A proline on an exposed strand sits at the heart of this binding site, where two loops of a nanobody converge on it. The target is a DUF5988 family protein from Nonomuraea, possibly a single domain of it.

Target sequence: MTVPSFNGSSSAVPPRSRREPVEVALEGGPADVPRTLHVMHDVVSAGKIKIPRNGGYEHFERVSVSVDSADPPIFRWTTRTKVAE

Starting nanobody: QVQLVESGGGLVQAGDSLRLSCAASGRSVSDYNIAWFRQAPGKEREFVAAILTGLGIMYYADSVRGRFTISKDNAKNTVNLRMNSLKSEDTAIYYCAAVSPRSSHLGPIEGVYDYWGQGTQVTVSS

Predicted structure:
């Protein structure tokens, strides 16, 4: 019986459908931004998340790590943009 | 303009599962960010879960994370809340709510939502 681990190039754990949302962890940014989200697979593949906050967006980018099965993917705060007022 | 109707509530035992549906009419669920809120007797309405349609993000209250799953079904024009491992503390009227995704707001704030259903009762007995 094989443990569904990884080859380092694929991110999703095979036993769950690629269509299922992926739990991700957010690091950095304002303290009131949630530390855990569930996102669609294509969001993880795009490597970028934006979170609406206070009339703008907080931007997070995936940390490039080989480990992809045991821990949630980590996205780290990079910048904030404002929606034009 | 969009009308929302919740269904799927009922009386269940602790540990059971239920699936709530929020059916939209007049507009597609894809045109909105949609959330579930709940209100237990004598308490303030509280956030349960949201789906931010344009961003592909789902967000859960801490009290339900890992037990509840929000999802969208475009074919049936519904947003669903699958509730597993129900506890007596989950007893409440559950409401779905919708807002245009043009708002740049994090989804848990009740005042952001413009359209509300009438609610469906969930009762969890031990």
């Amino acid at each position: 019986m094989t443990v569904p681990s990884f080859n380092g190039s694929s991110s999703a754990v095979p036993p769950r459908s690629r269509r299922e949302p992926v739990e991700v962890a957010l690091e950095g940014g304002p303290a009131d931004v949630p530390r855990t989200l569930h996102v669609m697979h294509d969001v993880v593949s795009a490597g970028k998340i934006k979170i609406p906050r206070n009339g703008g967006y907080e931007h997070f980018e995936r940390v490039s790590v080989s480990v992809d099965s045991a821990d949630p993917p980590i996205f780290r705060w990079t910048t904030r943009t404002k929606v034009a007022e | 303009q969009v009308q929302l109707v919740e269904s799927g509530g009922g009386l269940v035992q602790a540990g059971d599962s239920l699936r709530l549906s929020c059916a939209a009419s007049g507009r597609s669920v894809s045109d909105y960010n949609i959330a579930w809120f709940r209100q237990a007797p004598g308490k303030e309405r509280e956030f349960v879960a949201a789906i931010l349609t344009g961003l592909g993000i789902m967000y859960y209250a801490d009290s339900v994370r890992g037990r509840f799953t929000i999802s969208k079904d475009n074919a049936k024009n519904t947003v669903n809340l699958r509730m597993n491992s129900l506890k007596s503390e989950d007893t409440a009227i559950y409401y779905c709510a919708a807002v245009s995704p043009r708002s740049s707001h994090l989804g848990p704030i009740e005042g952001v939502y413009d359209y509300w259903g009438q609610g469906t009762q969930v009762t969890v007995s031990s």

All structures and outcomes here are computed: a predicted interface score stands in for laboratory measurement of binding. Numbering runs sequentially along each chain and follows no antibody scheme.

The proline is the target's Pro52. The binder's Leu52 and Leu55, in CDR2, rest against it, and Leu106, in CDR3, hydrogen-bonds to it backbone to backbone. On another strand, the target's His38 and Met40 pair with the main chain of the binder's Met58 and Gly56. Each candidate carries substitutions in the binder and is compared with the template, the best design up to that point.

The first candidate carries L106S. Besides its backbone bond, this CDR3 leucine lies against the target's Pro34 and Ile51. The candidate scores above the starting design and becomes the template. Serine gives up the nonpolar contacts but hydrogen-bonds to the backbone of the target's Pro52, while the binder's Ser104 gains main-chain bonds to the target's Arg53 and Gly55, and its Ile57 reaches the target's Val39. The smaller side chain probably lets the loop settle against the target's backbone.

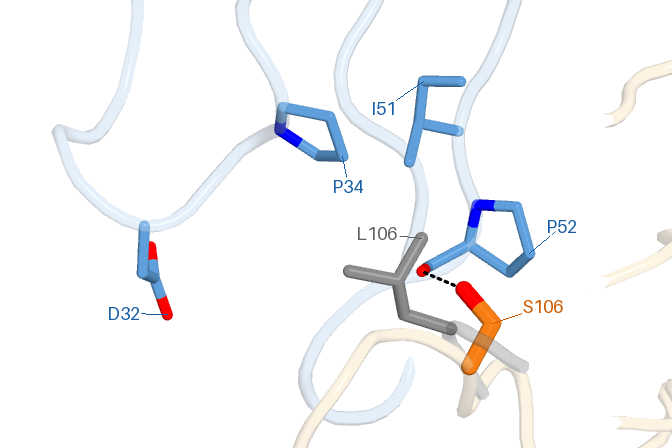
L106S near the target's Pro34, Ile51 and Pro52, with the old side chain in gray, the new one in orange and target residues in blue. Dashes in these pictures mark polar contacts in a single prediction; the text counts only contacts that most of the models share.

P101Y and H105Q come together in CDR3, where Pro101 only grazes the target's Tyr57 and His105 leans on its Asn54. The pair scores far above the template, and both are carried forward. Gln105 keeps the contact with Asn54 and adds a hydrogen bond to that residue's backbone, whereas Tyr101 is as peripheral as the proline was. The new bond is the visible difference, but this comparison alone cannot divide the credit.

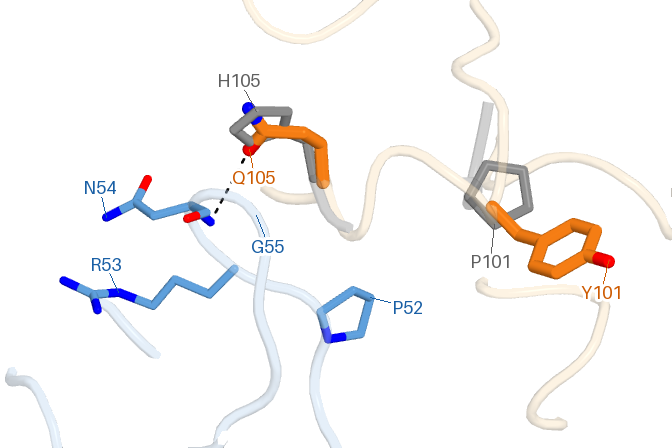
H105Q and P101Y with the target's Pro52, Arg53, Asn54 and Gly55.

Q105H puts back the histidine, removing the glutamine that rests on and hydrogen-bonds to the target's Asn54. The score is about level with the template, which keeps Gln105. Histidine lies against the target's Asn54 and Gly55 without the bond, so that bond appears dispensable. This points to Tyr101 as the main source of the preceding gain, although its faint contact does not explain why.

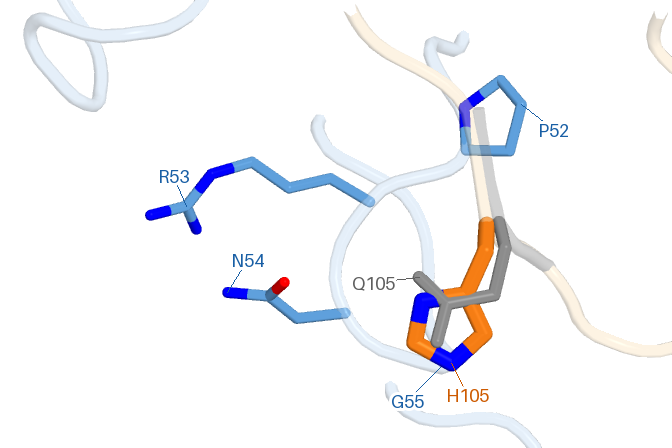
Q105H beside the target's Pro52 to Gly55.

Another candidate combines Y59S, Y101Q and S104D. In CDR2, Tyr59 covers the target's Pro34 and Leu37. In CDR3, Tyr101 brushes the target's Tyr57, and Ser104 lies along its Gly55, Gly56 and Tyr57 while bonding to the backbone of Arg53 and Gly55. This combination scores far below the template. Ser59 no longer reaches Leu37, and Gln101 has no lasting contact. Asp104 keeps the backbone bonds, touches the target's Val83 and adds a hydrogen bond to Tyr57. The loss of either aromatic ring could be responsible, as could the new charge.

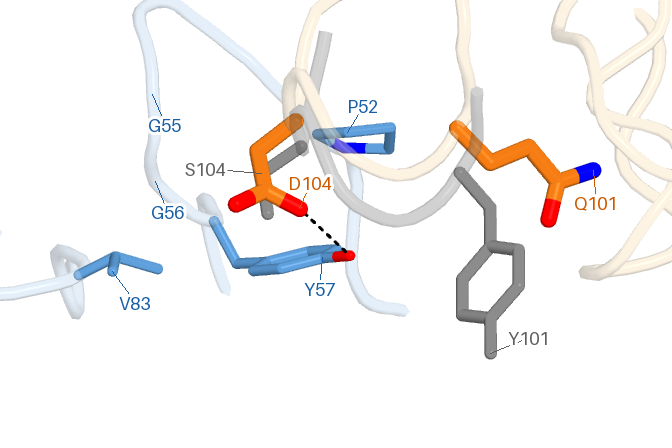
S104D and Y101Q with the target's Gly55, Gly56, Tyr57 and Val83.

M58N, S103Q and S104Y also alter both loops. Met58 lies on the target's Pro21 and His38 and pairs with the His38 backbone, Ser103 skims the target's Gly55, and Ser104 holds the stretch from Arg53 to Tyr57. The score falls far below the template's, and the complex cannot be placed with confidence. Asparagine offers less nonpolar surface than methionine, and tyrosine may crowd a close backbone contact, but without a reliable structure these remain guesses.

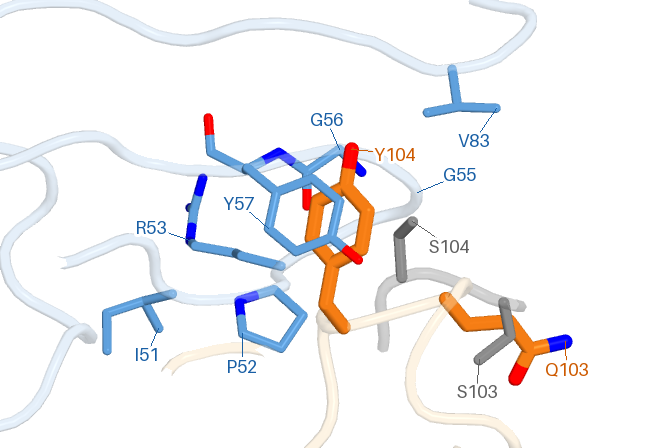
S104Y and S103Q laid onto the template's pose, near the target's Arg53, Gly55, Gly56 and Tyr57.

S106Q lengthens the CDR3 side chain at the point where serine bonds to the backbone of the target's Pro52. It scores far below the template. The binder shifts, and glutamine only brushes the target's Asn54. The binder's Ser104 loses its bond to the target's Arg53, and its Ile57 leaves the target's Val39 and Ile51. In this arrangement of the loop, glutamine seems unable to stand in for serine's short-range bond.

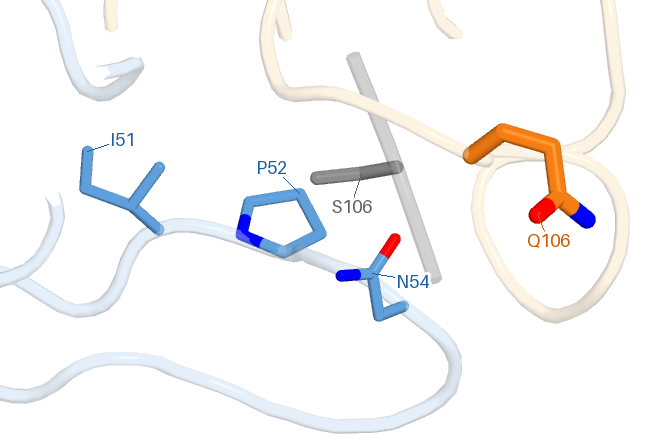
S106Q with the target's Ile51, Pro52 and Asn54.

S106Y offers an aromatic ring in place of the same serine and its bond to the target's Pro52. This candidate also lands far below the template. Tyrosine does lie against the target's Ile51 and Pro52, but the binder's Ser104 and Gln105 lose their bonds to the target's Gly55 and Asn54, respectively. The ring probably gains its contacts at the expense of the loop's backbone fit.

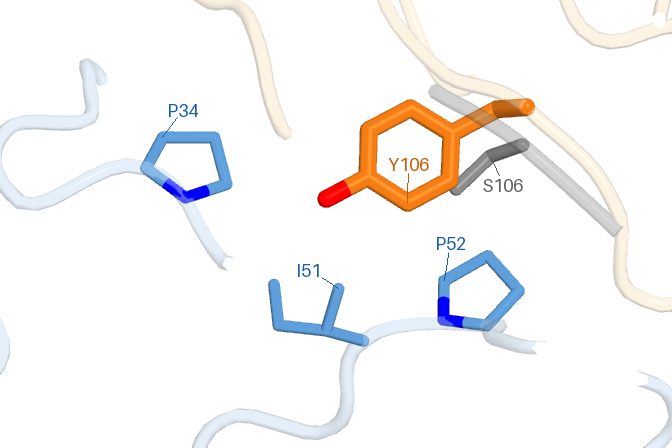
S106Y with the target's Pro34, Ile51 and Pro52.

Q105H and S106Q together replace the neighbors that bond to the backbone of the target's Asn54 and Pro52. The result is a score below the template, though the drop is less severe than with S106Q alone. His105 now makes main-chain bonds to the target's Arg53, Asn54 and Gly55 and touches its Tyr57 and Val83, which may compensate in part. Gln106 makes only glancing contacts, the binder's Ser104 loses its bond to Arg53, and its Glu110 comes near the target's Asp32, a potentially repulsive pairing.

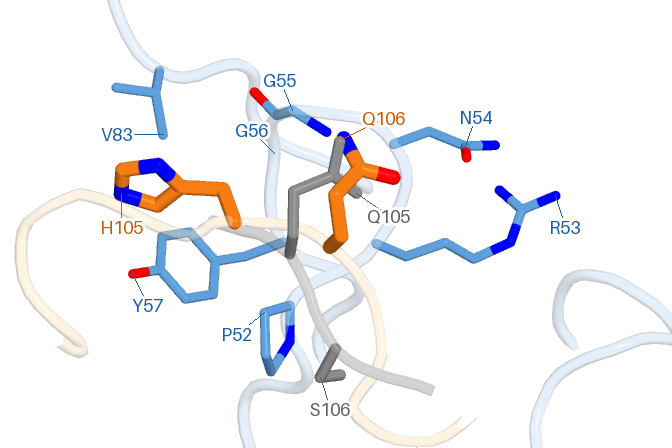
Q105H and S106Q with the target's Pro52 to Tyr57 and Val83.

S106N exchanges the serine hydroxyl for a short amide, again at the bond to the target's Pro52. The candidate scores far below the template. Asparagine hovers along the target's Pro52 to Gly55 without a firm hold. As with glutamine, the binder's Ser104 releases the target's Arg53, and its Ile57 leaves Val39 and Ile51. Polarity alone is apparently insufficient, and serine's size and geometry seem to matter in this template.

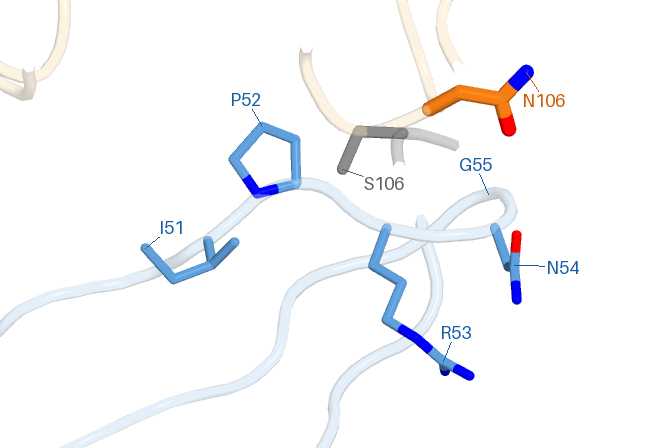
S106N alongside the target's Ile51 to Gly55.

S30N, Y101P and S106P are tested as a group. Ser30, in CDR1, has no steady contact, Tyr101 grazes the target's Tyr57, and Ser106 bonds to its Pro52. The group scores far below the template. Asn30 remains uninvolved, and Pro101 just brushes Pro52. Pro106 rests on the target's Pro34, Ile51 and Arg53, but the binder's Ser104 loses its backbone bonds to Arg53 and Gly55. Proline cannot donate a hydrogen bond and restricts the chain, which may unseat the loop, although its effect is not isolated here.

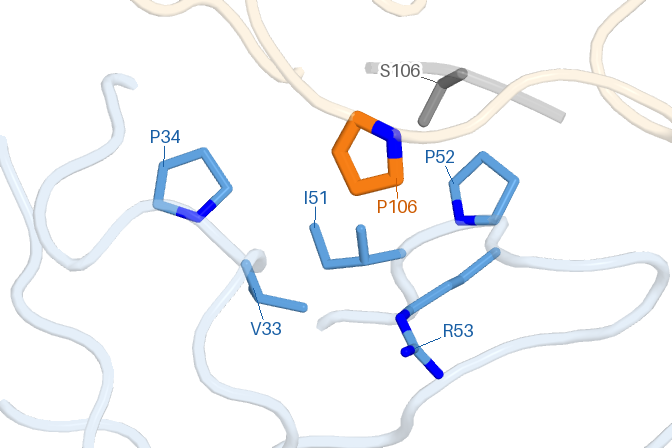
S106P with the target's Pro34, Ile51, Pro52 and Arg53.

Y101P, S106Q and G107L all fall within CDR3. They replace the tyrosine that grazes the target's Tyr57, the serine bonded to its Pro52, and a glycine with no stable contact. This candidate scores above the template and takes its place, with all three substitutions retained. Leu107 now supplies the backbone bond to Pro52 and lies against the target's Asp32 and Arg53. Gln106 bonds to the backbone of the target's Asn54, Gln105 pairs with the main chain from Arg53 to Gly55, and Pro101 stays peripheral.

In effect, the loop has slid along by one residue, with positions 105 to 107 inheriting the roles of 104 to 106. That would explain why Gln106, costly on its own, is accommodated here. Leucine is a plausible anchor for the new register, but no candidate tests G107L alone.

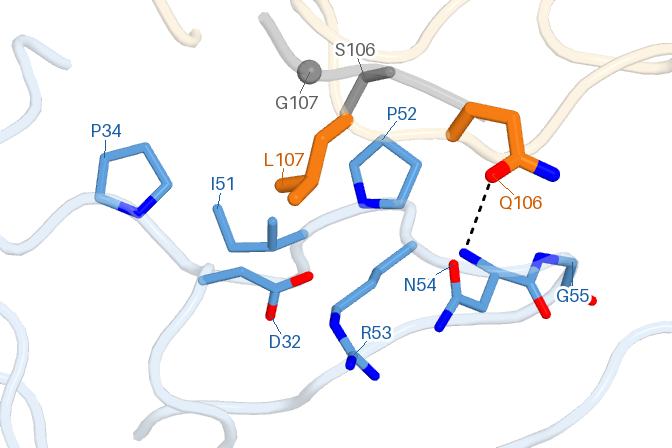
S106Q and G107L with the target's Asp32, Pro52, Arg53 and Asn54.

M58L, Y59H and Q105F are made on this new template. Met58 spans the target's Pro21, His38, Val39 and Met40, Tyr59 covers its Pro34, Leu37 and Ile51, and Gln105 pairs with its backbone from Arg53 to Gly55. The score drops far below the template's. Leu58 keeps the backbone bond to His38 but misses Met40, and His59 misses Ile51. The binder shifts, Phe105 turns to Pro34 and Ile51, and Leu107 loses its hold on the target's Asp32, Pro52 and Arg53. The CDR3 register seems to be lost, whichever substitution is the cause.

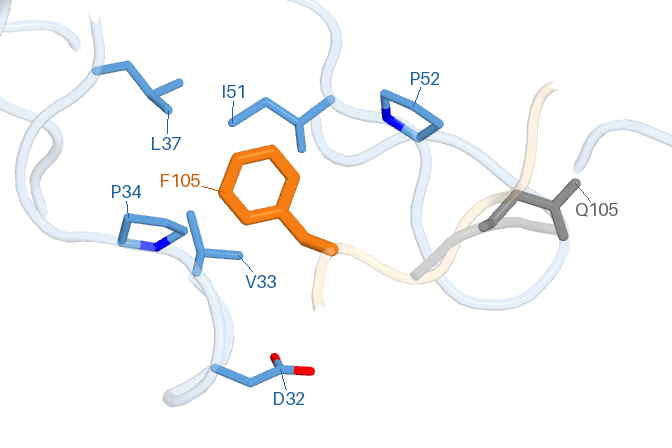
Q105F near the target's Pro34, Leu37, Ile51 and Pro52, with the old binder laid onto the new pose.

Q105F, Q106L and L107S rewrite the CDR3 segment that follows the target's backbone, where Gln105 bonds to Arg53 through Gly55, Gln106 to Asn54, and Leu107 to Pro52. The candidate scores far below the template. In a shifted pose, Phe105 rests on the target's Arg53, Leu106 scarcely reaches its Leu37, and Ser107 makes no steady contact. The segment's hydrogen bonds are gone, and the sparse nonpolar contacts probably cannot replace them.

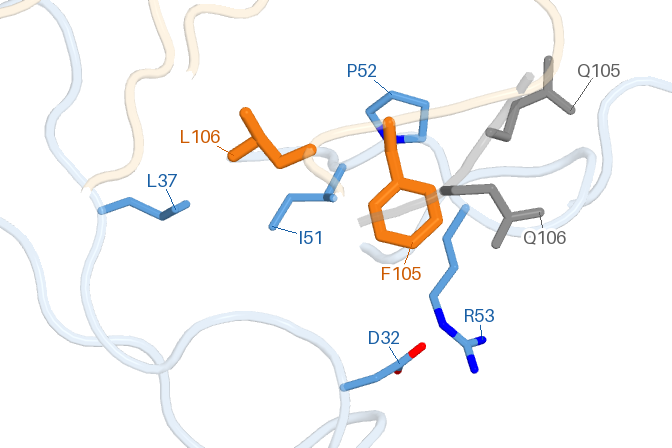
Q105F and Q106L near the target's Leu37, Ile51, Pro52 and Arg53, with the old binder laid onto the new pose.

I57Q and Q106Y change one residue in each loop: Ile57 touches the target's Leu37, and Gln106 bonds to its Asn54. Together they score far below the template, and no dependable binding geometry emerges. An amide may suit the nonpolar Leu37 surface poorly, and tyrosine may disturb the CDR3 fit, but the two effects cannot be separated.

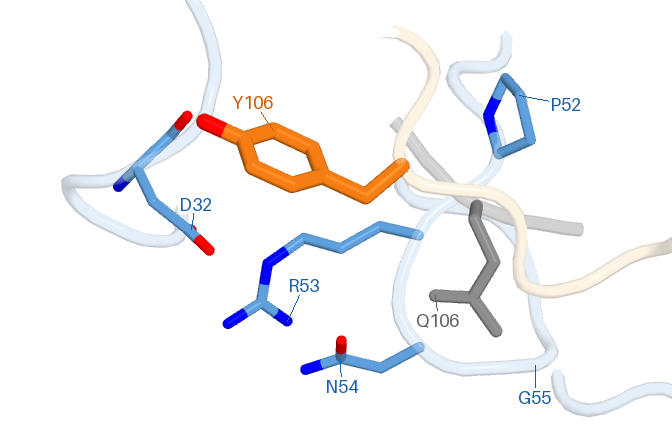
Q106Y laid onto the template's pose, near the target's Pro52, Arg53, Asn54 and Gly55.

Y59N substitutes a small amide for the CDR2 ring that covers the target's Pro34, Leu37 and Ile51. On its own, it scores far below the template. Asparagine still touches Pro34 and Leu37 but falls short of Ile51. The binder shifts, and although its Arg65 gains a bond to the backbone of the target's Thr36, its Gln105 and Gln106 lose their bonds to the target's Asn54 and Gly55. The ring probably both fills this nonpolar patch and steadies the orientation on which CDR3 depends, consistent with the low scores of the candidates bearing serine or histidine here.

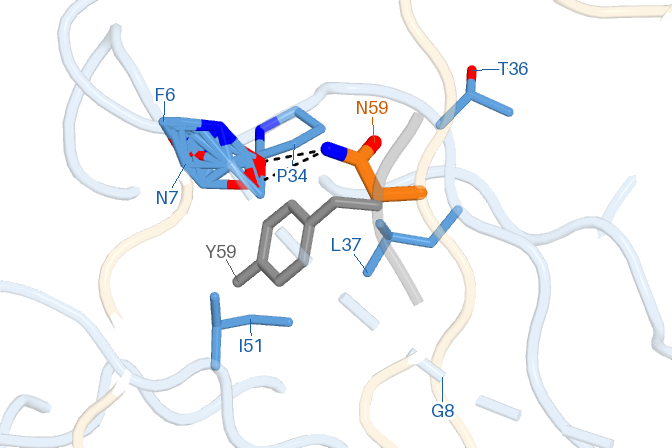
Y59N with the target's Pro34, Thr36, Leu37 and Ile51.

I57L moves the branch point of the CDR2 side chain that touches the target's Leu37. It scores about the same as the template, which retains isoleucine. Leucine reaches the target's Val39 and Ile49 as well as Leu37, and the binder's Arg65 gains a hydrogen bond to the target's Thr36. The position appears to accept either aliphatic shape, and the extra contacts bring no clear predicted benefit.

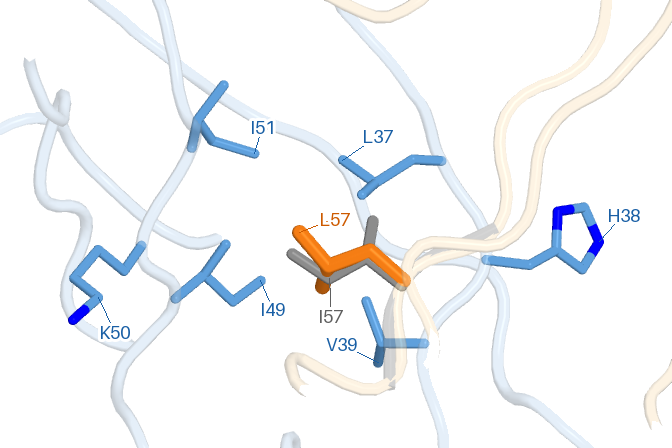
I57L with the target's Leu37, Val39 and Ile49.

The best design overall is the template established by Y101P, S106Q and G107L. It differs from the starting nanobody only by H105Q, L106Q and G107L, yet scores far above it and has a confidently predicted interface.

Final sequence: QVQLVESGGGLVQAGDSLRLSCAASGRSVSDYNIAWFRQAPGKEREFVAAILTGLGIMYYADSVRGRFTISKDNAKNTVNLRMNSLKSEDTAIYYCAAVSPRSSQQLPIEGVYDYWGQGTQVTVSS

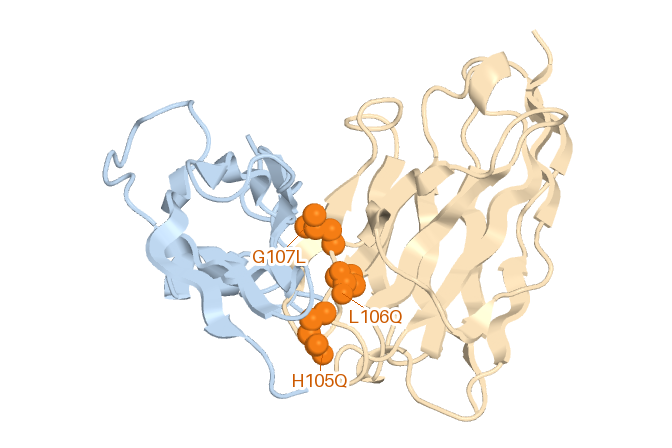
The final complex, with the target in pale blue, the binder in pale orange and the side chains that differ from the start as orange spheres.

The predictions favor a binder that pairs with two stretches of this target's backbone and covers the nonpolar patch between them. In CDR2, the binder's Gly56 and Met58 bond to the target's Met40 and His38, while its Leu52 and Leu55 rest on the target's Pro52 and Lys50. Position 57 suits isoleucine or leucine against the target's Leu37. Position 59 favors tyrosine, large enough to span the target's Pro34, Leu37 and Ile51, over smaller polar residues.

In CDR3, the predictions favor a close fit to the target's backbone from Pro52 to Gly55, achieved best by Gln105, Gln106 and Leu107. Side-chain preferences depend on the loop's register: position 106 favors a small serine when it faces Pro52, but accepts glutamine when it faces Asn54 and Leu107 takes over at Pro52. The changes to avoid are shrinking Tyr59 and introducing bulky or rigid residues at 105 or 106 that trade the loop's backbone hydrogen bonds for nonpolar contact.